# Reading a nanobody interface, mutant by mutant

An arginine lends its positive charge to an otherwise largely nonpolar site on immunity protein 22 of a polymorphic toxin system from Stackebrandtia albiflava. This protein is our target, and the binder is a nanobody. Every structure and binding effect described here is computed, not measured.

Target sequence: MAVEGGRLGSHRLGVVTAHRTDVSAALQELRRAVLASGAYTWASSAPRPDSIEALAACRDPDVWETGFHSILDVFTVVDADTPPDDADSFGAVRPVTADELDTLGLVMPTEADTATLFRLATTRQCGRVATLYRDGSPHLLYFFGFPGD

Starting nanobody: EVQLVESGGGLVQPGGSLRLSCAASGRALSFGTTGWYRQAPGKGRELVAGITVIGNKTGYADSVKGRFTISRDNAKNTLYLQMNSLRPEDTAVYYCAFSDFQDIDGPLSGFQYWGQGTLVTVSS

Predicted starting complex, target first:
Amino acid sequence: MAVEGGRLGSHRLGVVTAHRTDVSAALQELRRAVLASGAYTWASSAPRPDSIEALAACRDPDVWETGFHSILDVFTVVDADTPPDDADSFGAVRPVTADELDTLGLVMPTEADTATLFRLATTRQCGRVATLYRDGSPHLLYFFGFPGD
Amino acid sequence: EVQLVESGGGLVQPGGSLRLSCAASGRALSFGTTGWYRQAPGKGRELVAGITVIGNKTGYADSVKGRFTISRDNAKNTLYLQMNSLRPEDTAVYYCAFSDFQDIDGPLSGFQYWGQGTLVTVSS
């Protein structure tokens, strides 16, 4: 079965955007940018929504079962120490912690470390976010995971 | 406001060269994905060349590989397309494009901002 943008055949999330201290605001702006660009899966014959509010109001179960295979599959940044739990973490983005970086052998990860960071993406239907550094300064936010459904 | 302004188009003989420029304001091109698209008469837009932000990787359409070179000058905030060995089928309006984000594992797509275009005519 060829399922465009479905959780079957899982698409991984890996997207970068300019660094902001307010990570929650960065997520919401990124969601709006992706919606406007059309860079997401739309499992419906209906027209694509023109706003985040219209997207959230969609009642087509095929859309939500398939997911958007993009940043649109995650909704909220949570505290970094929030325990990962599938039932409580649907659509949550949990920042990477210093302890997790230590476990990976990373300090101030850079753009070269995205594959290593991705090993922290262990919970389906949620995401992670890390700051990527360039020349010792925060440069990008890296959102990653296995969102969808 | 993000603005992208292309220049450098014109009429050129087959086998000739042109260099297109895209001056950007309102965003630093080094923070996002950049690319050149073209649209020939009666055809859809196609991606010609792009630069990622992660890895600074360049990519080219098969039809232009070896002939076109994309580059970016971050100090001038300008994107370039060097077009060599031009052919009549390269005739198109060329557009600069930019996105505030990069989908690392996906194809270059989903550009948010576009220039007005610059016409390139390759005529024998």

Numbering is sequential along each chain, not by an antibody scheme. Each mutant is made from, and compared with, the best design so far, called the incumbent.

## 1. F101Y

Q: In the binder's CDR3 loop, Phe101 nestles among target Val15, Leu30, Ala33, Val34, Ser37 and Ala39. Could F101Y cost the binder some of its grip?

A: No, the predicted grip stays about as before, and the incumbent remains. Tyrosine keeps most of the packing but trades that on Ser37 and Ala39 for a hydrogen bond to Ser37, perhaps an even exchange.

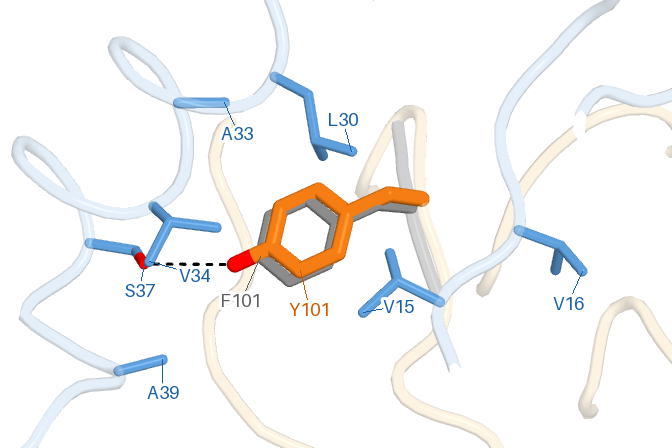
F101Y beside target Val15, Leu30 and Ser37, with the old side chain gray, the new one orange and target residues blue. The close-ups each come from a single predicted structure, whose polar contacts are dashed; a bond that most other predictions lack is treated as absent in the text.

## 2. Q102H, D103T, G110M

Q: In CDR3, Gln102 pairs backbones with target Val16, Asp103 grazes target Gly14 and Val15, and Gly110 grazes target Ser37 and Ala39. Are Q102H, D103T and G110M together harmful or helpful?

A: Very harmful, by prediction. The binder can no longer be placed reliably, so contacts cannot identify the culprit.

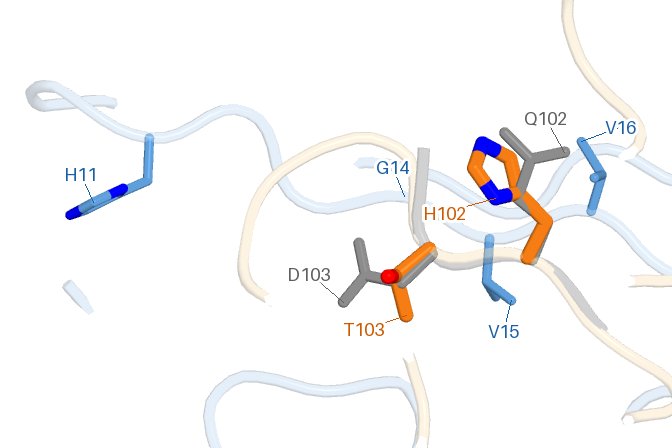
Q102H and D103T near target Gly14, Val15 and Val16.

## 3. F31Y

Q: CDR1's Phe31 rests on target Ala18 and His139. Would you kindly tell me whether the F31Y mutant binds more tightly or more loosely than the incumbent?

A: More tightly, as modelled, and it becomes the incumbent. Tyrosine keeps both contacts, while the backbone of binder Gly55 gains a hydrogen bond to target Glu111. A polar tip may suit this spot better than a bare ring.

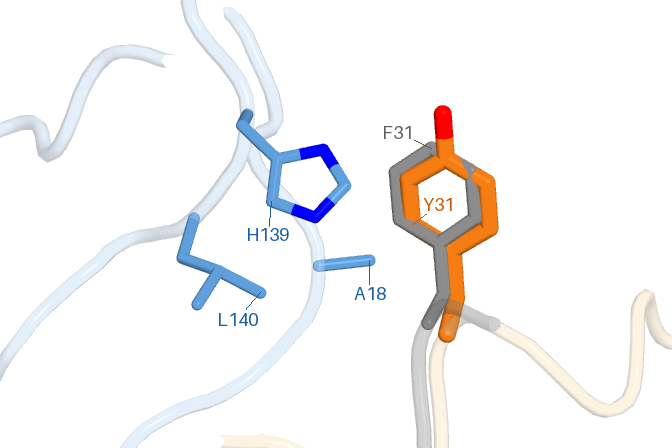
F31Y with target Ala18, His139 and Leu140.

## 4. S99V

Q: CDR3's Ser99 has no lasting contact with the target. Could S99V cost any grip?

A: Yes, the computed grip loosens sharply, and no dependable pose emerges. Branched, nonpolar valine may disturb the loop just ahead of its contacting stretch.

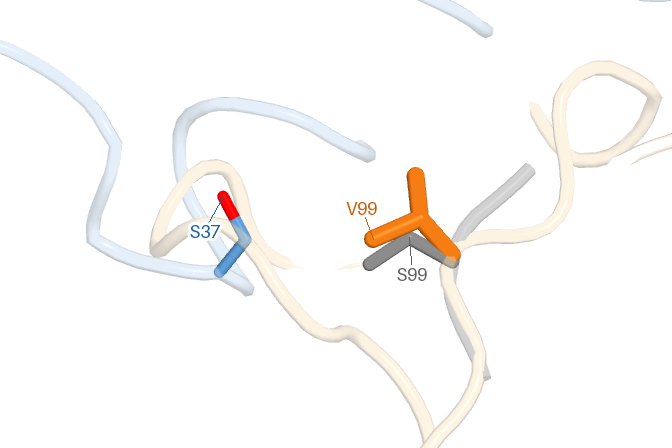
S99V laid onto the earlier design's pose, near target Ser37.

## 5. Q102M

Q: CDR3's Gln102 holds target Val16 through a hydrogen bond between backbones. Is Q102M harmful or helpful?

A: Harmful, the prediction suggests. The bond survives, but binder Val53 loses its packing on Val16. Glutamine's polar side chain may help position the neighbouring loops.

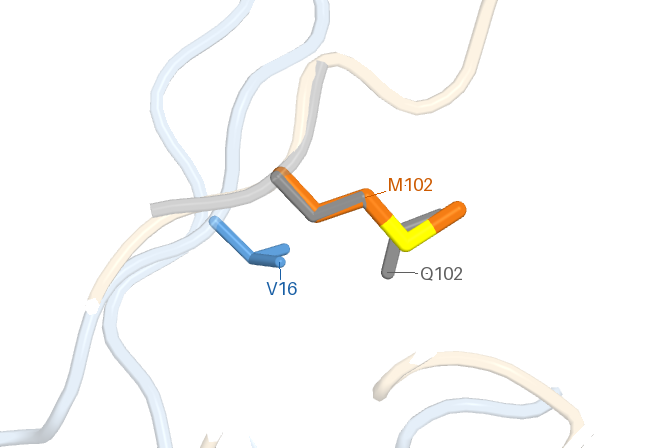
Q102M beside target Val16.

## 6. Y31R

Q: CDR1's Tyr31 lies against target Ala18 and His139. Does Y31R bind more tightly or more loosely than the incumbent?

A: Neither; it is expected to bind about as well, so tyrosine stays. Arginine only brushes target Ala18 and His19, suggesting that a long, polar-tipped side chain can do without ring packing here.

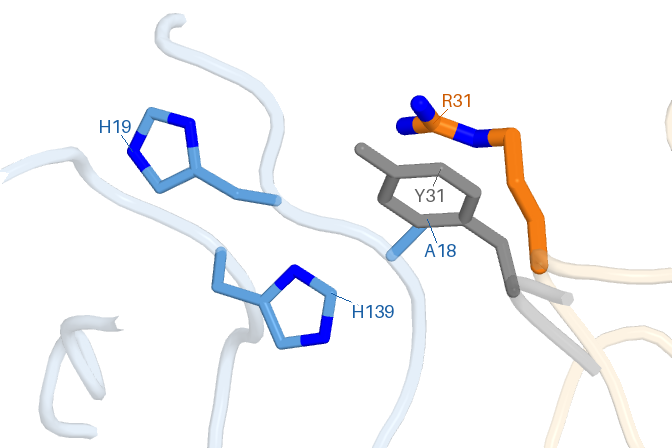
Y31R with target Ala18, His19 and His139.

## 7. Y31K

Q: Could Y31K, which removes the same ring from target Ala18 and His139, weaken the binder's grip?

A: No, the modelled grip is much the same, and the incumbent stands. Lysine merely skims Ala18, but it too is long and polar at the tip, which fits the same reading.

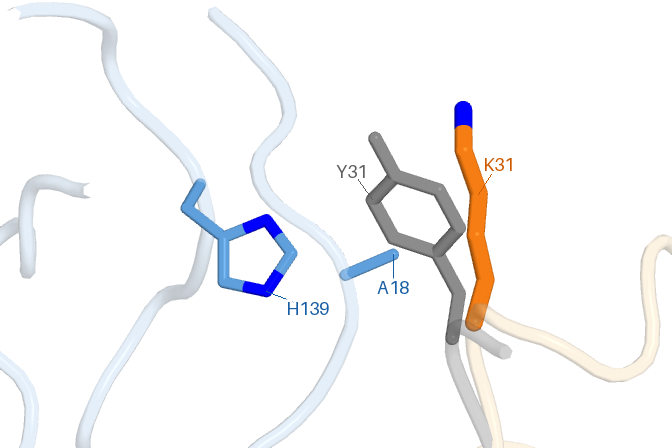
Y31K near target Ala18 and His139.

## 8. G55K, F101E, I104L

Q: CDR2's Gly55 bonds through its backbone to target Glu111. In CDR3, Phe101 covers the nonpolar patch, while Ile104 pairs backbones with target Gly14 and leans on it and on target Val16, Thr114 and Tyr142. Is combining G55K, F101E and I104L harmful or helpful?

A: Severely harmful, as computed, leaving the pose uncertain. Burying glutamate's charge among nonpolar residues is a plausible cause, though no substitution is isolated.

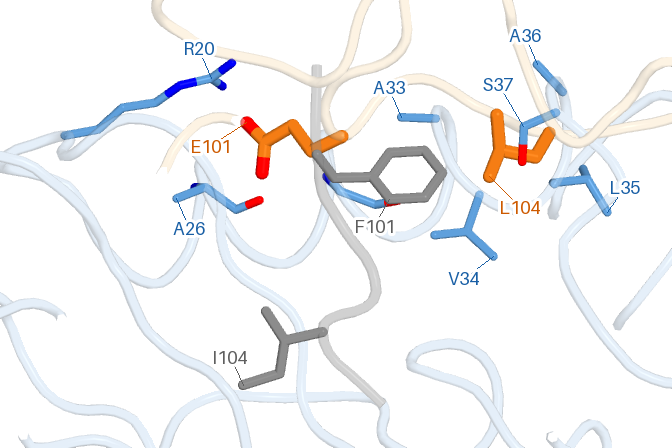
F101E and I104L laid onto the earlier design's pose, with target Leu30, Ala33, Val34 and Ser37.

## 9. Y31K, D103Y, F111W

Q: Binder Tyr31 sits on target Ala18 and His139. In CDR3, Asp103 skims target Gly14 and Val15, and Phe111 skims target Ser37. Would you say Y31K, D103Y and F111W tighten or loosen binding?

A: Neither; predicted binding is similar, and none is carried forward. Lys31 rests on Ala18 and Trp111 grazes Ser37. Binder Tyr103 packs against target Val15 and Ala39, hydrogen-bonding to the latter's backbone. Losses may offset that gain: binder Val53 gives up packing on target Val16 and Leu140, and binder Ile104 on Val16.

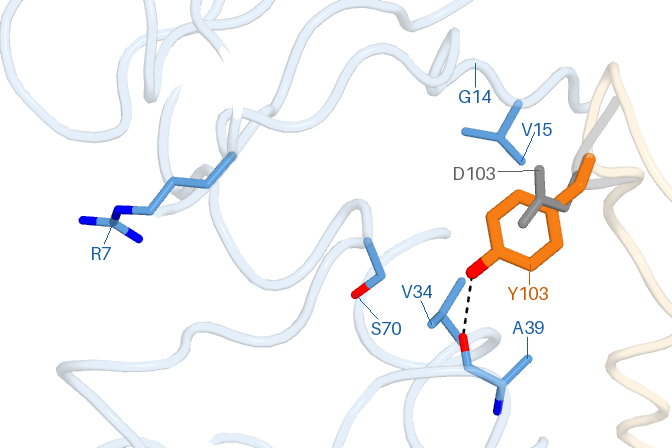
D103Y with target Gly14, Val15 and Ala39.

## 10. Y31H, G50A, T52D

Q: Binder Tyr31 meets target Ala18 and His139. In CDR2, Gly50 just reaches target Met1, and Thr52 has no steady partner. Could Y31H, G50A and T52D cost some grip?

A: Yes, the predicted grip loosens. His31 keeps only Ala18, and neither new CDR2 residue engages the target. The binder shifts, losing its Val53 packing on target Val16 and its Gly55 bond to target Glu111. CDR2 may be reshaped, but the blame cannot be divided.

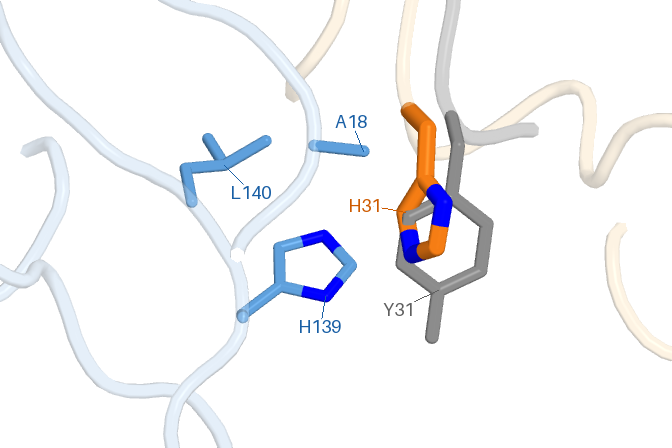
Y31H beside target Ala18, His139 and Leu140.

## 11. N56S, L108G, S109D

Q: CDR2's Asn56 brushes target Arg134. In CDR3, Leu108 makes no lasting target contact and Ser109 brushes target Ala39. Are N56S, L108G and S109D harmful or helpful?

A: Helpful, by prediction, and this mutant becomes the incumbent. Ser56 and Gly108 have no steady target partners, Asp109 grazes target Ser37, Gly38 and Ala39, and binder Ile104 loses packing on target Val16 and Thr114. These contacts do not explain the gain; a more comfortable loop shape is one possibility.

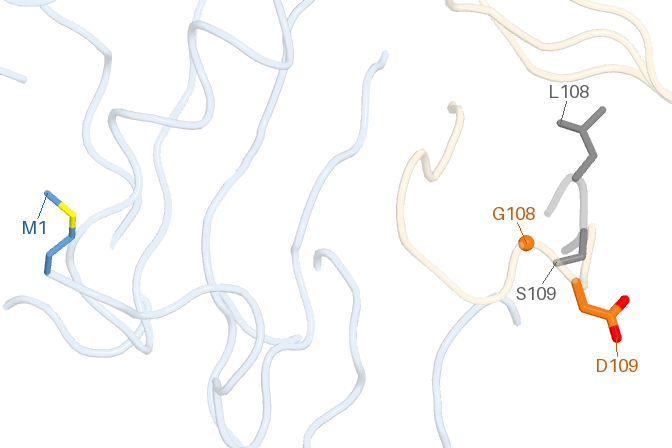
S109D and L108G, with target Met1.

## 12. Q102M

Q: Binder Gln102 still pairs backbones with target Val16. Would you tell me whether Q102M binds more tightly or more loosely than this incumbent?

A: Far more loosely in the prediction, unfortunately. Methionine keeps the bond and adds packing on Val16, but binder Val53, Ile54 and Phe101 lose theirs on target Val16, Glu111 and Ala39, respectively. Once again, it seems to unsettle its neighbours.

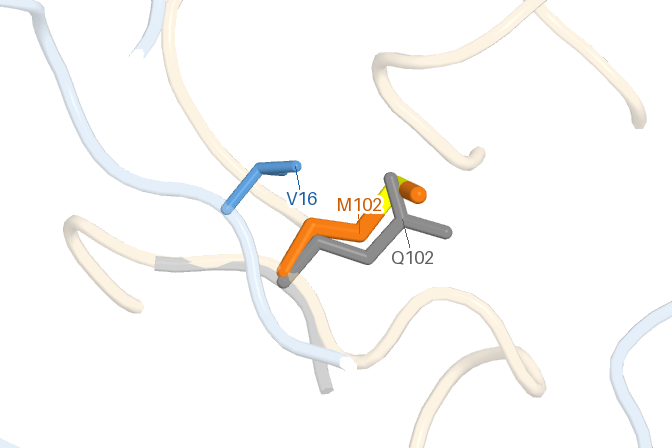
Q102M next to target Val16.

## 13. Y31F, I104L, F111Y

Q: Binder Tyr31 rests on target Ala18 and His139, and binder Ile104 on target Gly14 and Tyr142. CDR3's Ile104 and Phe111 pair backbones with target Gly14 and Ser37, respectively. Could Y31F, I104L and F111Y cost some grip?

A: Yes, the computed grip loosens greatly, with no trustworthy pose. Y31F undoes an earlier gain, and the other two may strain the backbone pairing, but their shares are unknown.

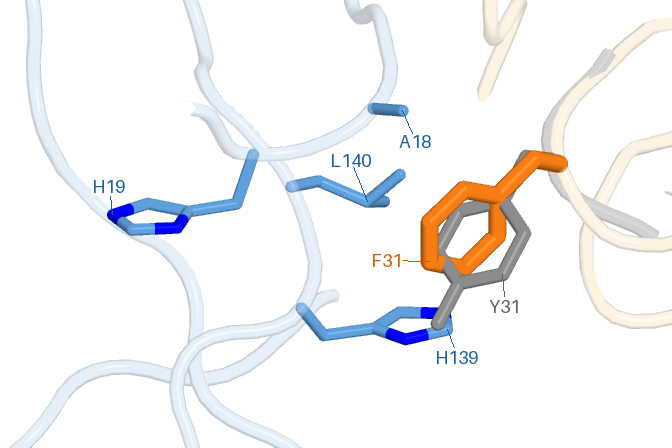
Y31F laid onto the earlier design's pose, near target Ala18 and His139.

## 14. Q112Y

Q: CDR3's Gln112 leans on Ala33 in the target's helix. Is Q112Y harmful or helpful?

A: Very harmful, as modelled. Tyrosine spreads over target Ala33, Ala36 and Ser37, so lost contacts do not explain it. Perhaps the bulky ring fits awkwardly against the helix.

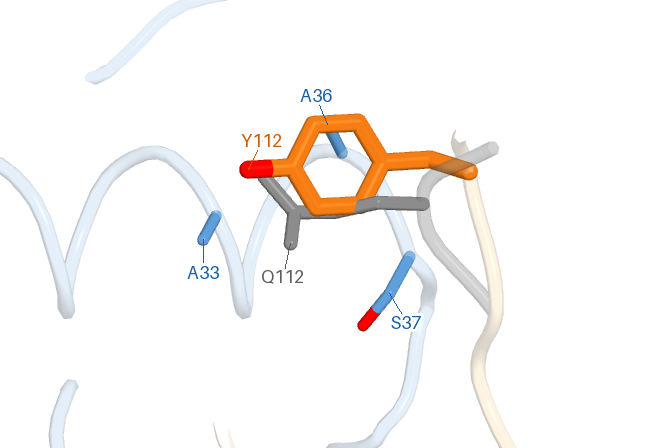
Q112Y with target Ala33, Ala36 and Ser37.

## 15. Y31E, I54T, D109E

Q: Binder Tyr31 touches target Ala18 and His139, CDR2's Ile54 lies on target Val16 and Glu111, and CDR3's Asp109 skims target Ser37 through Ala39. Do Y31E, I54T and D109E make binding tighter or looser?

A: Much looser, by prediction, and the binder's placement becomes unreliable. Threonine may cover Val16 poorly, or position 31 may dislike negative charge; neither idea is tested alone.

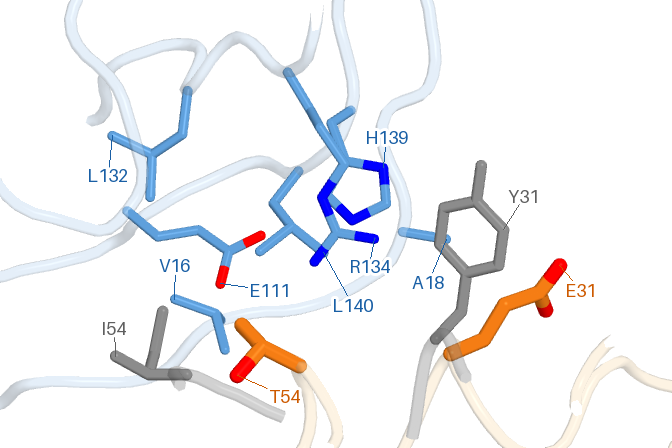
I54T and Y31E laid onto the earlier design's pose, with target Val16, Ala18, Glu111 and His139.

## 16. F101Y, D105G, F111Y

Q: In CDR3, Phe101 covers the nonpolar patch, Asp105 forms a salt bridge with target Arg12, and Phe111 pairs backbones with target Ser37. Could F101Y, D105G and F111Y cost some grip?

A: Yes, the predicted grip loosens greatly. Binder Tyr101 bonds to Ser37, binder Gly105 pairs backbones with target Gly14, and binder Ile104 regains target Thr114. However, the salt bridge disappears and Tyr111 only grazes Ser37. Since F101Y alone is neutral in the starting design, these losses are the likelier causes.

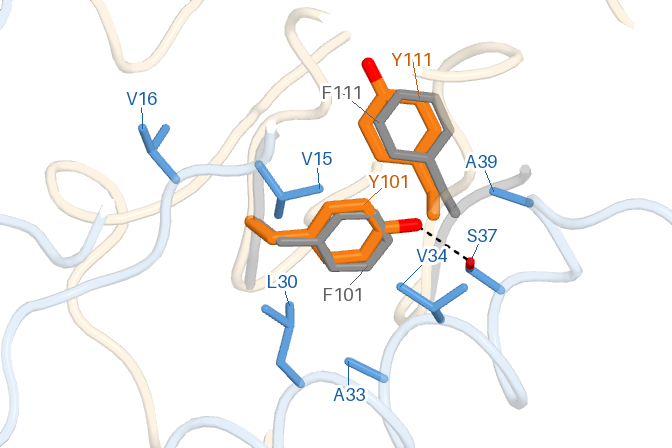
F101Y and F111Y with target Val15, Leu30, Val34 and Ser37.

## What this target wants

The best design is mutant 11, which carries F31Y, N56S, L108G and S109D and is predicted to bind far better than the start.

Final nanobody: EVQLVESGGGLVQPGGSLRLSCAASGRALSYGTTGWYRQAPGKGRELVAGITVIGSKTGYADSVKGRFTISRDNAKNTLYLQMNSLRPEDTAVYYCAFSDFQDIDGPGDGFQYWGQGTLVTVSS

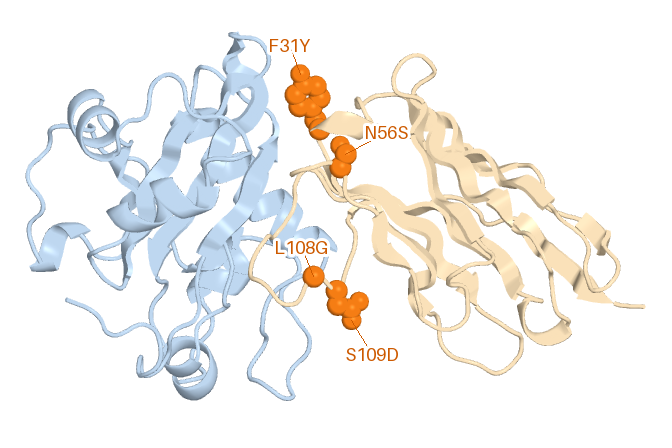
The final complex, with the target pale blue, the binder pale orange and side chains that differ from the start as orange spheres.

The predictions favor a CDR3 that hydrogen-bonds along the target's strand, with binder Asp100, Gln102 and Ile104 meeting target Thr17, Val16 and Gly14, while binder Phe111 pairs backbones with target Ser37. They favor an aromatic ring at binder position 101 for the nonpolar patch between strand and helix, and probably an acid at 105 facing target Arg12.

Around this core, the best design keeps nonpolar Val53 and Ile54 over target Val16. Binder position 31 does best with a long, polar-tipped side chain: tyrosine, arginine or lysine. Binder Ser56, Gly108 and Asp109 are supported only as a set.

The predictions argue against valine at binder position 99, methionine at 102 and tyrosine at 112, and less certainly against a charge at 101. They favor preserving the fit of the loops over simply adding contacts.